# Designing a minibinder for the acidic, aromatic face of a Bacilli acetyltransferase

The awkward thing about this site is that it asks for two kinds of chemistry at once. The target, a putative acetyltransferase from Bacilli, offers a surface where glutamates and aspartates sit among tyrosines, a phenylalanine and a methionine. The acids want positive charge, the rings want something to lie against them, and both have to be served by the same few helices and loops of a small binder. A side chain that suits one neighbor can easily sit badly with the next.

The structures and the outcomes below are all computed predictions; nobody has measured binding here.

Target sequence: MIKKLENMDSELIEKISYIWLNSNLDAHDFIKRDYWVDNFTKVKTMFPDSTIYVYYADNQIVGFAGLYEQYIAGIFIIENYRNKGIGRLILERLKKDYNALNLHVYEKNQGAMRFYTKHHFEIRSKEFEAETQEYEYFMEWHSH

Starting binder, 63 residues: MKKSYITQKEYKKIKKELKKKIGKNKKLYDKALRALQRMIRDFGVPYGEDILAVVLKKIGIPQ

Structure prediction before any mutation:
Amino acid sequence: MIKKLENMDSELIEKISYIWLNSNLDAHDFIKRDYWVDNFTKVKTMFPDSTIYVYYADNQIVGFAGLYEQYIAGIFIIENYRNKGIGRLILERLKKDYNALNLHVYEKNQGAMRFYTKHHFEIRSKEFEAETQEYEYFMEWHSH
Amino acid sequence: MKKSYITQKEYKKIKKELKKKIGKNKKLYDKALRALQRMIRDFGVPYGEDILAVVLKKIGIPQ
């Protein structure tokens, strides 16, 4: 079940913060772990003002998406629930609520590259991120 | 403890200010906007600094 959150208590914020951390560590082994760990506390302070969609399964949160306007900051799914179509279901819900979506994906994150390409996102630019020393693609989807 | 992130209201305001300041140069504006988005994704905006100045510095524009 996908729910757009109206409010977040501290317990919920804590849960999605760890999903954010573990998912980024899993997906980005080409980036130093300290990059994600050092940002962990900052992430918690941002969630109350972000647009958050959560996916519930088996009486727990197993994934979420965070957005600023139409920008997807990320879609994150816990390890045991990956590759089961949950990312697709979250993205389909976002496409119902938005007429355009955009995001960045690291070039070396081939799984995410394949996923967003499959779901009709198109590459608009290739960009260098100095903080991680890695290349990223800026990708967009439009409903029309 | 002060916030180290950009709110959605601040994001809208900063986009408007970027367009006003450098919008005549579309390539530069797009570069700045993409940098702002990556900062939002990674939550790396320094507390206590002018967010607009931080973005322009990140793409090599002096204030």

On the target, the acids that matter are E127, E129 and E136 on strands, E69 in a loop and D49 on a helix. The rings are mainly Y68, Y71 and F138, with M46 and K42 on a helix nearby. The binder meets them with an N-terminal loop (residues 5 to 7), helix 1 (Q8, Y11, K12, K15), helix 2 (R34, Q37, R38, I40, R41), the loop after it (D42, F43) and K58 on helix 3. Each mutant is built on the current lead, which at first is the starting binder.

## Helix 2 and the acidic strands

Start with R38N. In the lead, binder R38 lies against target H104 and forms salt bridges with E127 and E129. The R38N mutant should bind the target less tightly than the current lead, so the starting binder stays in place. N38 still touches H104 and picks up an H-bond to E136, but the whole pose shifts. The likely reason is charge: asparagine is neutral and can't pair with the two glutamates as arginine does.

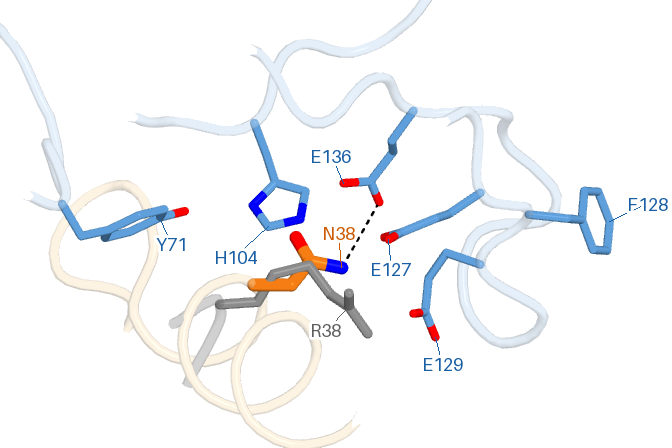
Close-up of R38N, with the old side chain in gray, the new one in orange and target residues Y71, H104, E127, F128, E129 and E136 in blue. Throughout, dashed lines are the polar contacts of just the one model drawn; the text goes by what most predictions agree on, which may be fewer bonds.

Next, R34V, one turn earlier on the same helix. R34 rests on target H104, E127 and F138. The R34V mutant — no gain, no loss in predicted binding, and the lead is unchanged. V34 keeps only the F138 contact. Elsewhere, binder K3 gains a salt bridge with E131, while R41 loses its contact with A73. Perhaps the hydrophobic contact with F138 is enough here, though the shifts elsewhere make it hard to be sure.

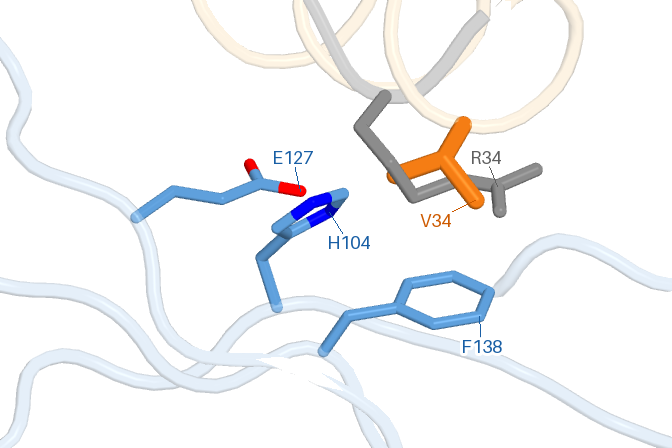
Close-up of R34V, with target residues H104, E127 and F138.

## The N-terminal loop, helix 1 and the Y71 patch

This mutant carries two mutations, Y5E and K15D. Y5 sits on T45 and M46 and its side chain H-bonds to the backbone of T45; K15 forms a salt bridge with E69. Flagging Y5E with K15D — probably looser than the current lead, by prediction, so neither is carried forward. E5 H-bonds to T45 but ends up near D49, another acid, and D15 has no lasting contact with the target. Like charges are a plausible problem at both places, but this pair can't say which mutation costs more.

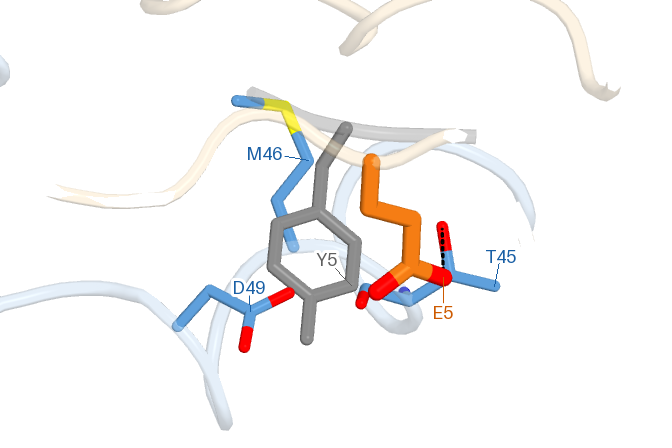
Close-up of Y5E, the old binder laid onto the new pose, with target residues T45, M46 and D49.

Now Q37E, in the middle of helix 2. Q37 lies on Y71, and its backbone H-bonds to that same residue. The Q37E mutant should bind the target far less tightly than the current lead, which stays put. The prediction doesn't settle on a reliable pose, so there are no new contacts to read. A reasonable inference is that a full negative charge is poorly placed beside the Y71 ring, on a face already rich in acids.

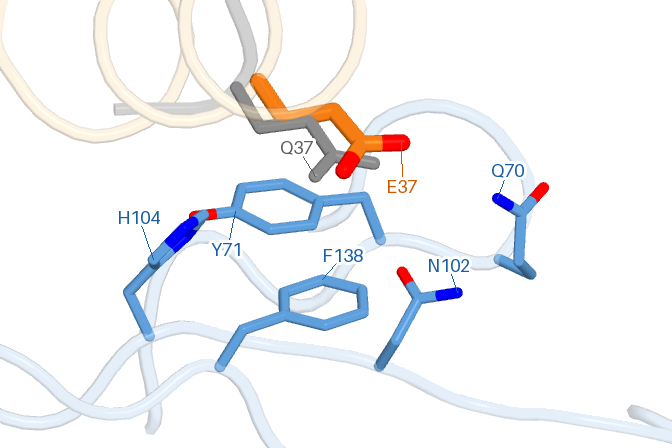
Close-up of Q37E, with target residues Q70, Y71, N102, H104 and F138.

K15L tests position 15 by itself. K15's one listed contact in the lead is the salt bridge with E69. The K15L mutant — drop; it is predicted to bind the target worse, and lysine stays. L15 finds no stable partner on the target. Leucine has no charge to offer E69, which probably explains the loss. Q37 does gain an H-bond to N102, evidently not enough to make up for it.

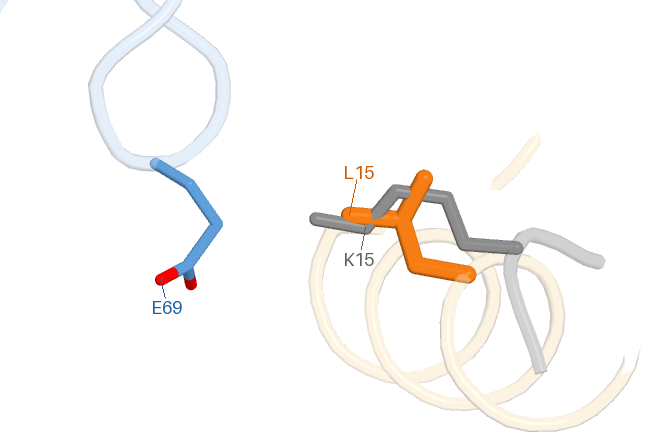
Close-up of K15L, with target residue E69.

## Helix 3, the loop at 43 and E136

K58I moves to helix 3, where K58 reaches a single target residue, E129, through a salt bridge. Flagging K58I — probably looser than the current lead according to the prediction, so the starting binder holds. I58 makes no lasting contact. As with K15L, the simplest reading is that a greasy side chain replaces a charge that had an acid to pair with.

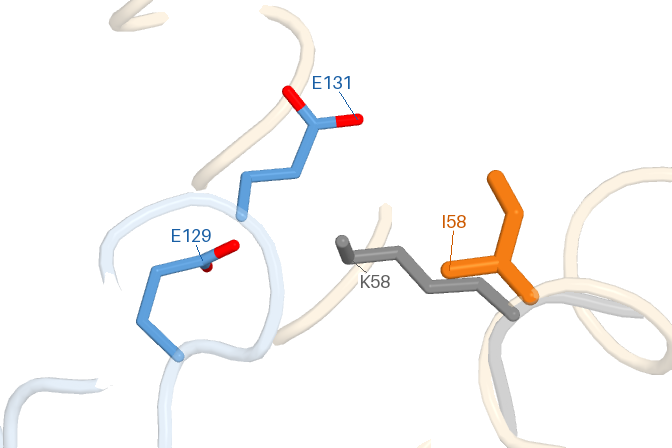
Close-up of K58I, with target residues E129 and E131.

F43Y adds a hydroxyl to a ring. F43, in the loop after helix 2, sits against K42, V43 and M46 of the target. The F43Y mutant should bind the target about as well as the current lead, and with no predicted gain it isn't adopted. Y43 turns to a different set of neighbors: Y35, N39 and E131. Both residues are aromatic and both find a surface to lie on, which may be why the swap is neutral.

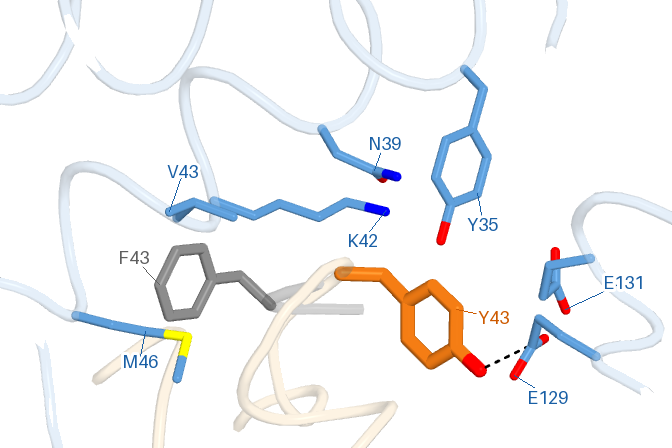
Close-up of F43Y, with target residues Y35, N39, K42, V43, M46, E129 and E131.

R41D reverses a charge on helix 2. R41 touches A73 and forms a salt bridge with E136. The R41D mutant — drop; it is predicted to bind the target far worse, and R41 is kept. No trustworthy pose comes out, so the new contacts are unknown. The likely cause is plain electrostatics: an aspartate facing E136 would repel where arginine attracts.

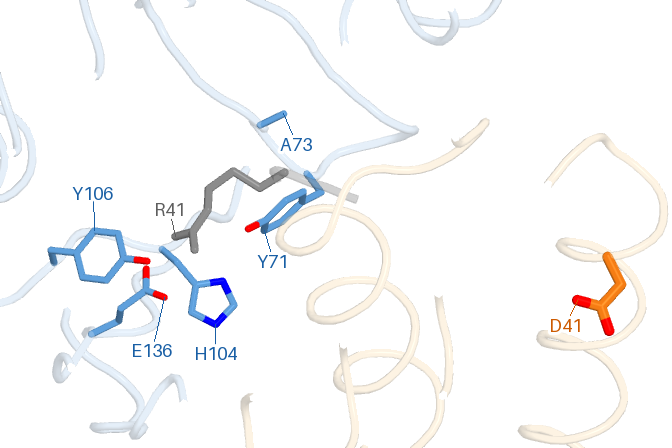
Close-up of R41D, the variant laid onto the earlier design's pose, with target residues Y71, A73, H104, Y106 and E136.

## Along helix 1 to M46

K12R swaps one basic residue for another. K12 lies along E69 and forms a salt bridge with it. Flagging K12R — probably indistinguishable from the current lead in predicted binding, so lysine remains. R12 makes the same two contacts with E69. The positive charge is preserved, and that seems to be what counts here.

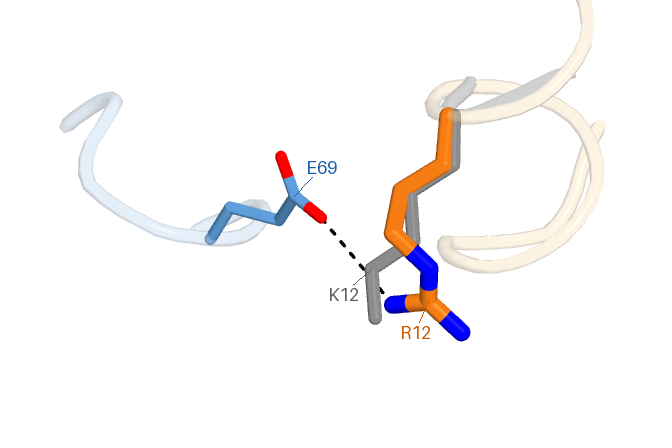
Close-up of K12R, with target residue E69.

Q8N shortens a side chain at the start of helix 1. Q8 H-bonds to the backbones of D49 and E69 and to T51, and it also rests on Y68. The Q8N mutant should bind the target as well as the current lead, by prediction, and the lead doesn't change. N8 keeps the H-bonds to the D49 backbone and to T51, and loses the contacts with E69 and Y68. The retained polar contacts may be carrying the position.

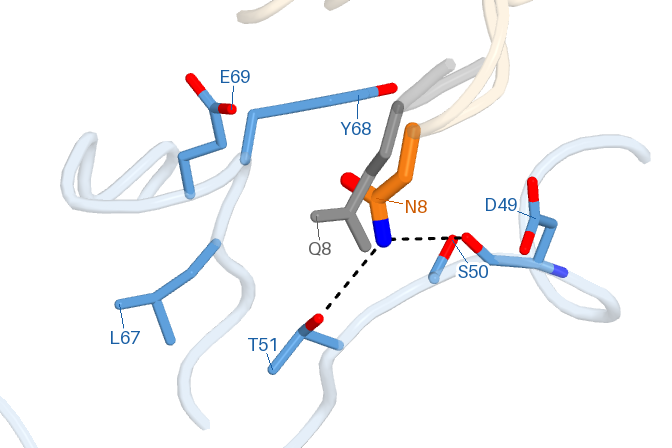
Close-up of Q8N, with target residues D49, S50, T51, L67, Y68 and E69.

I6W puts a large ring in the N-terminal loop. In the lead, the only listed contact of I6 is an H-bond from its backbone to Y68. The I6W mutant — no gain, no loss in predicted binding, so isoleucine stays. W6 gives up that backbone H-bond and covers M46 instead, while Y5 loses its own contact with M46. One hydrophobic contact seems to have replaced another, with little net effect.

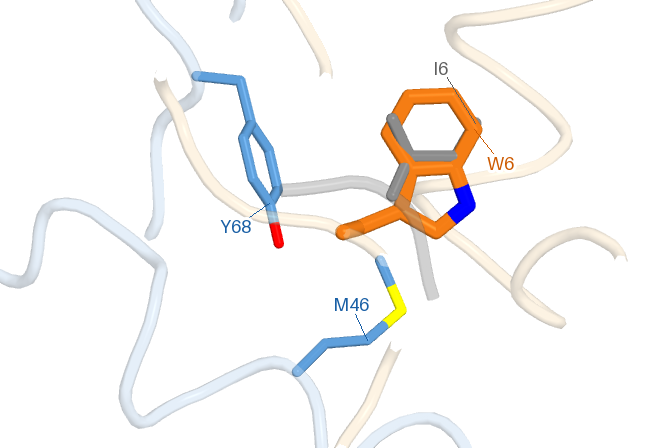
Close-up of I6W, with target residues M46 and Y68.

## Back to the glutamates, T51 and Y71

R38I returns to the arginine that touches H104 and bridges to E127 and E129. Flagging R38I — probably much looser than the current lead, by prediction, and R38 survives again. The pose is too uncertain to list contacts. Isoleucine can neither pair with the glutamates nor H-bond through its side chain, and asparagine, which can at least H-bond, is also predicted to lose here. Both results fit a need for positive charge.

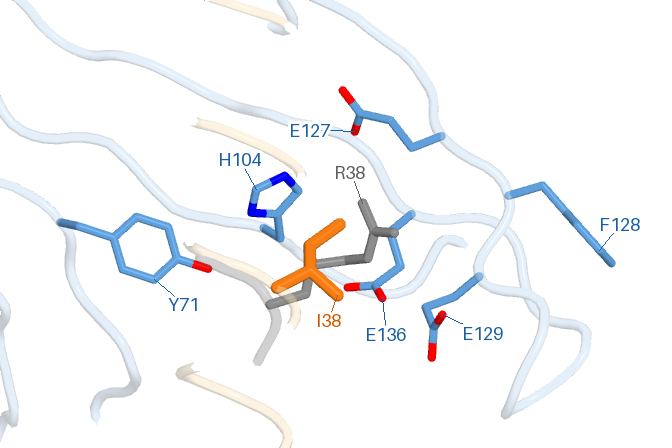
Close-up of R38I, with target residues Y71, H104, E127, F128, E129 and E136.

Q8D places an acid where Q8 makes its H-bonds to T51 and to the backbones of D49 and E69. The Q8D mutant should bind the target as well as the current lead, so the prediction gives no reason to switch. D8 H-bonds to both the side chain and the backbone of T51 and touches S50. An acid this close to D49 might look risky, but the H-bonds to T51 may offset that.

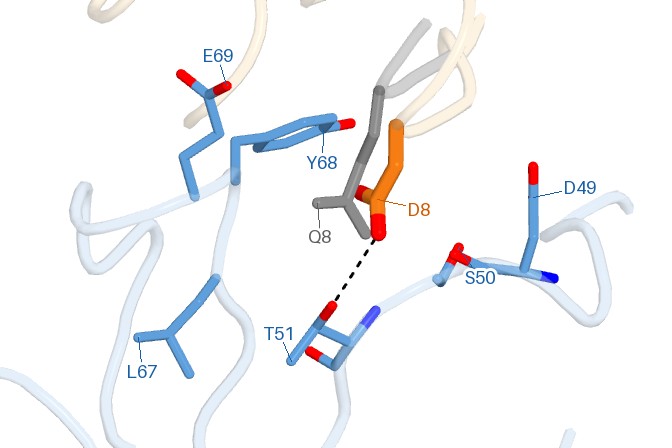
Close-up of Q8D, with target residues D49, S50, T51, L67, Y68 and E69.

Q37I tries a purely hydrophobic side chain on Y71, where Q37 has both a surface contact and a backbone H-bond. The Q37I mutant — drop; its predicted binding is worse, and glutamine stays. I37 still lies on Y71, but the backbone H-bond is gone, and so is the K15 salt bridge with E69 further away. Touching Y71 is apparently not sufficient, though the changes elsewhere blur the cause.

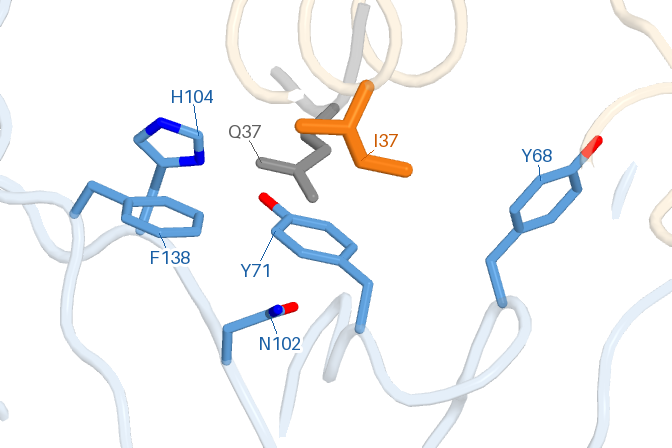
Close-up of Q37I, with target residues Y68, Y71, N102, H104 and F138.

## Y68, Y71 and the M46 corner

Two mutations together, I6V and I40V, each trim a hydrophobic side chain by one carbon. I6 H-bonds to Y68 through its backbone, and I40 rests on the same tyrosine. Flagging I6V with I40V — probably tighter than the current lead, by prediction, so this double mutant becomes the new lead. V6 and V40 keep the same contacts with Y68. The only listed change is that Q8 H-bonds to the backbone of L67 instead of D49. The contacts don't really explain the gain, and the two mutations aren't separated.

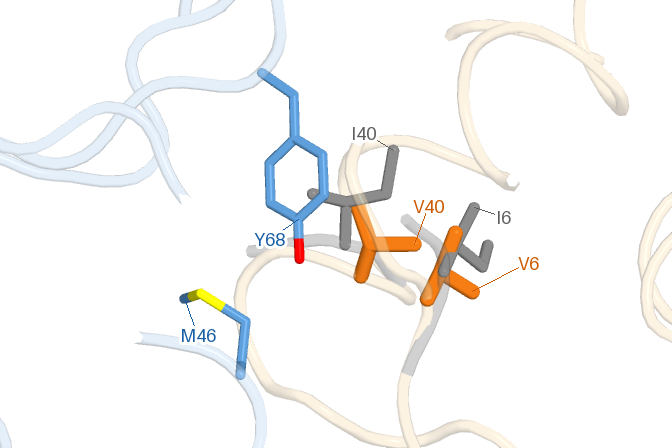
Close-up of I40V and I6V, with target residues M46 and Y68.

Y11K and Q37M come as another pair, now on the valine lead. Y11 lies on Y68 and E69, and Q37 lies on Y71. The double mutant should bind the target less tightly than the current lead, so both residues revert. K11 has only faint contact with Y68 and E69, while M37 reaches Y71 and F138. Losing the ring at position 11 is a plausible cost, but the pairing leaves the share of each mutation open.

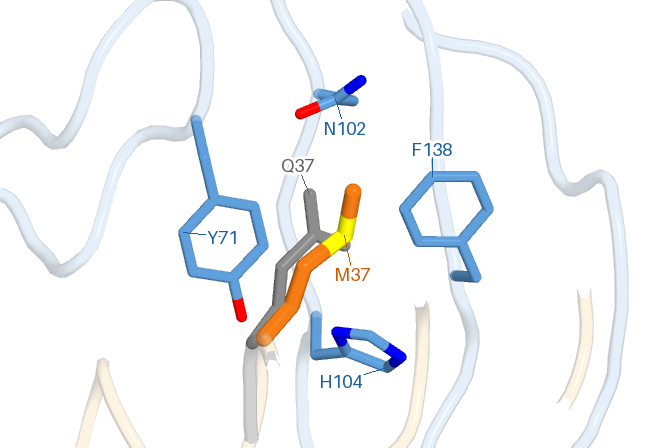
Close-up of Q37M, with target residues Y71, N102, H104 and F138.

Q37Y puts a ring with a hydroxyl at the position where Q37 touches only Y71 in the current lead. The Q37Y mutant — keeper; it is predicted to bind the target better and takes over as the lead. Y37 lies on both Y71 and F138 and H-bonds to Q70. A tyrosine can offer an aromatic face and a polar group together, which probably suits this mixed patch better than the glutamine did.

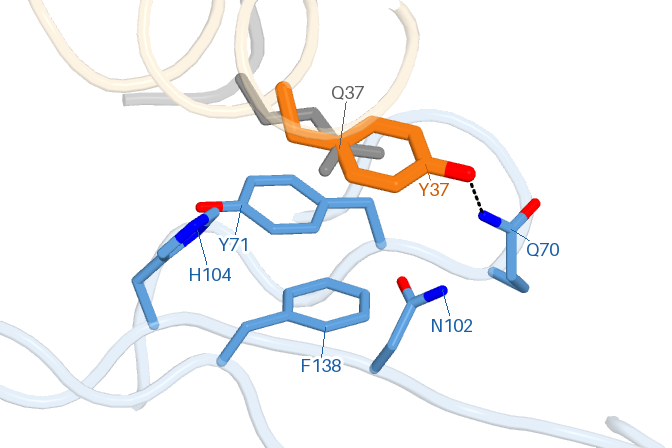
Close-up of Q37Y, with target residues Q70, Y71, N102, H104 and F138.

Y5P goes back to the N-terminal loop, where Y5 now sits against T45, M46 and D49. Flagging Y5P — probably tighter than the current lead, by prediction, so proline is carried forward. P5 is smaller and touches K42 and M46, giving up T45 and D49. R38 also loses a salt bridge with E136. With fewer contacts listed, the gain must come from something else; proline's stiffness, which could hold the loop ready for binding, is one possibility.

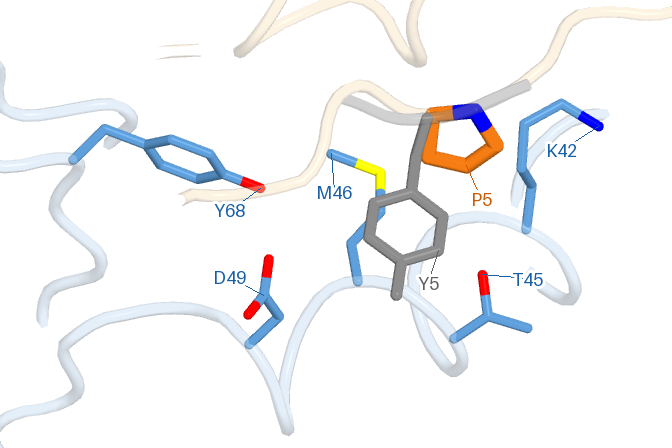
Close-up of Y5P, with target residues K42, T45, M46, D49 and Y68.

The best design overall is therefore the starting binder with Y5P, I6V, Q37Y and I40V, and its predicted binding is far better than the start's.

Final binder: MKKSPVTQKEYKKIKKELKKKIGKNKKLYDKALRALYRMVRDFGVPYGEDILAVVLKKIGIPQ

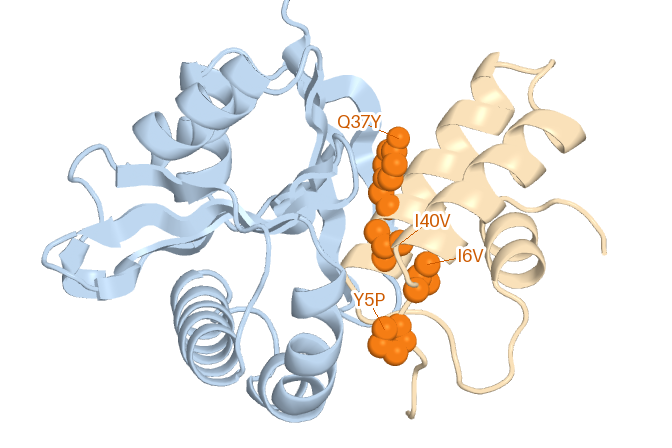
The whole final complex, target in pale blue and binder in pale orange, with the side chains that differ from the start as orange spheres.

## What this target wants from a binder

The predictions favor positive charge opposite the acids. Position 38 should be arginine, facing E127 and E129, since both neutral replacements lose. Position 41 wants a basic residue for E136 and should not be acidic. Position 15 wants lysine for E69, and position 12 accepts lysine or arginine for the same glutamate. K58 is worth keeping: losing it hurts in the starting binder, although it has no listed contact in the final one. R34 is more forgiving, as valine does equally well there.

For the rings, position 37 is the one to get right. It favors tyrosine, which covers Y71 and F138 and H-bonds to Q70; a negative charge there is the worst choice tried, and isoleucine also falls short. Position 43 wants an aromatic residue, either phenylalanine or tyrosine. Y11 is probably best left alone, though its replacement was only tried alongside Q37M.

The contacts near Y68 and M46 are subtler. Valine at 6 and 40 is favored as a pair, with the individual shares unknown. Proline is favored at 5, while glutamate there is doubtful, having been tried only with K15D. Position 8 tolerates glutamine, asparagine or aspartate, all of which can H-bond around T51 and D49.

Above all, avoid putting acids beside E136 or Y71, and avoid trading a paired lysine or arginine for a greasy side chain unless, as at 34, the new one has a hydrophobic neighbor to rest on. One loose end is binder D42, which sits near E129 and E136 in the final design. That looks unfavorable on charge alone, but no mutation there has been tried.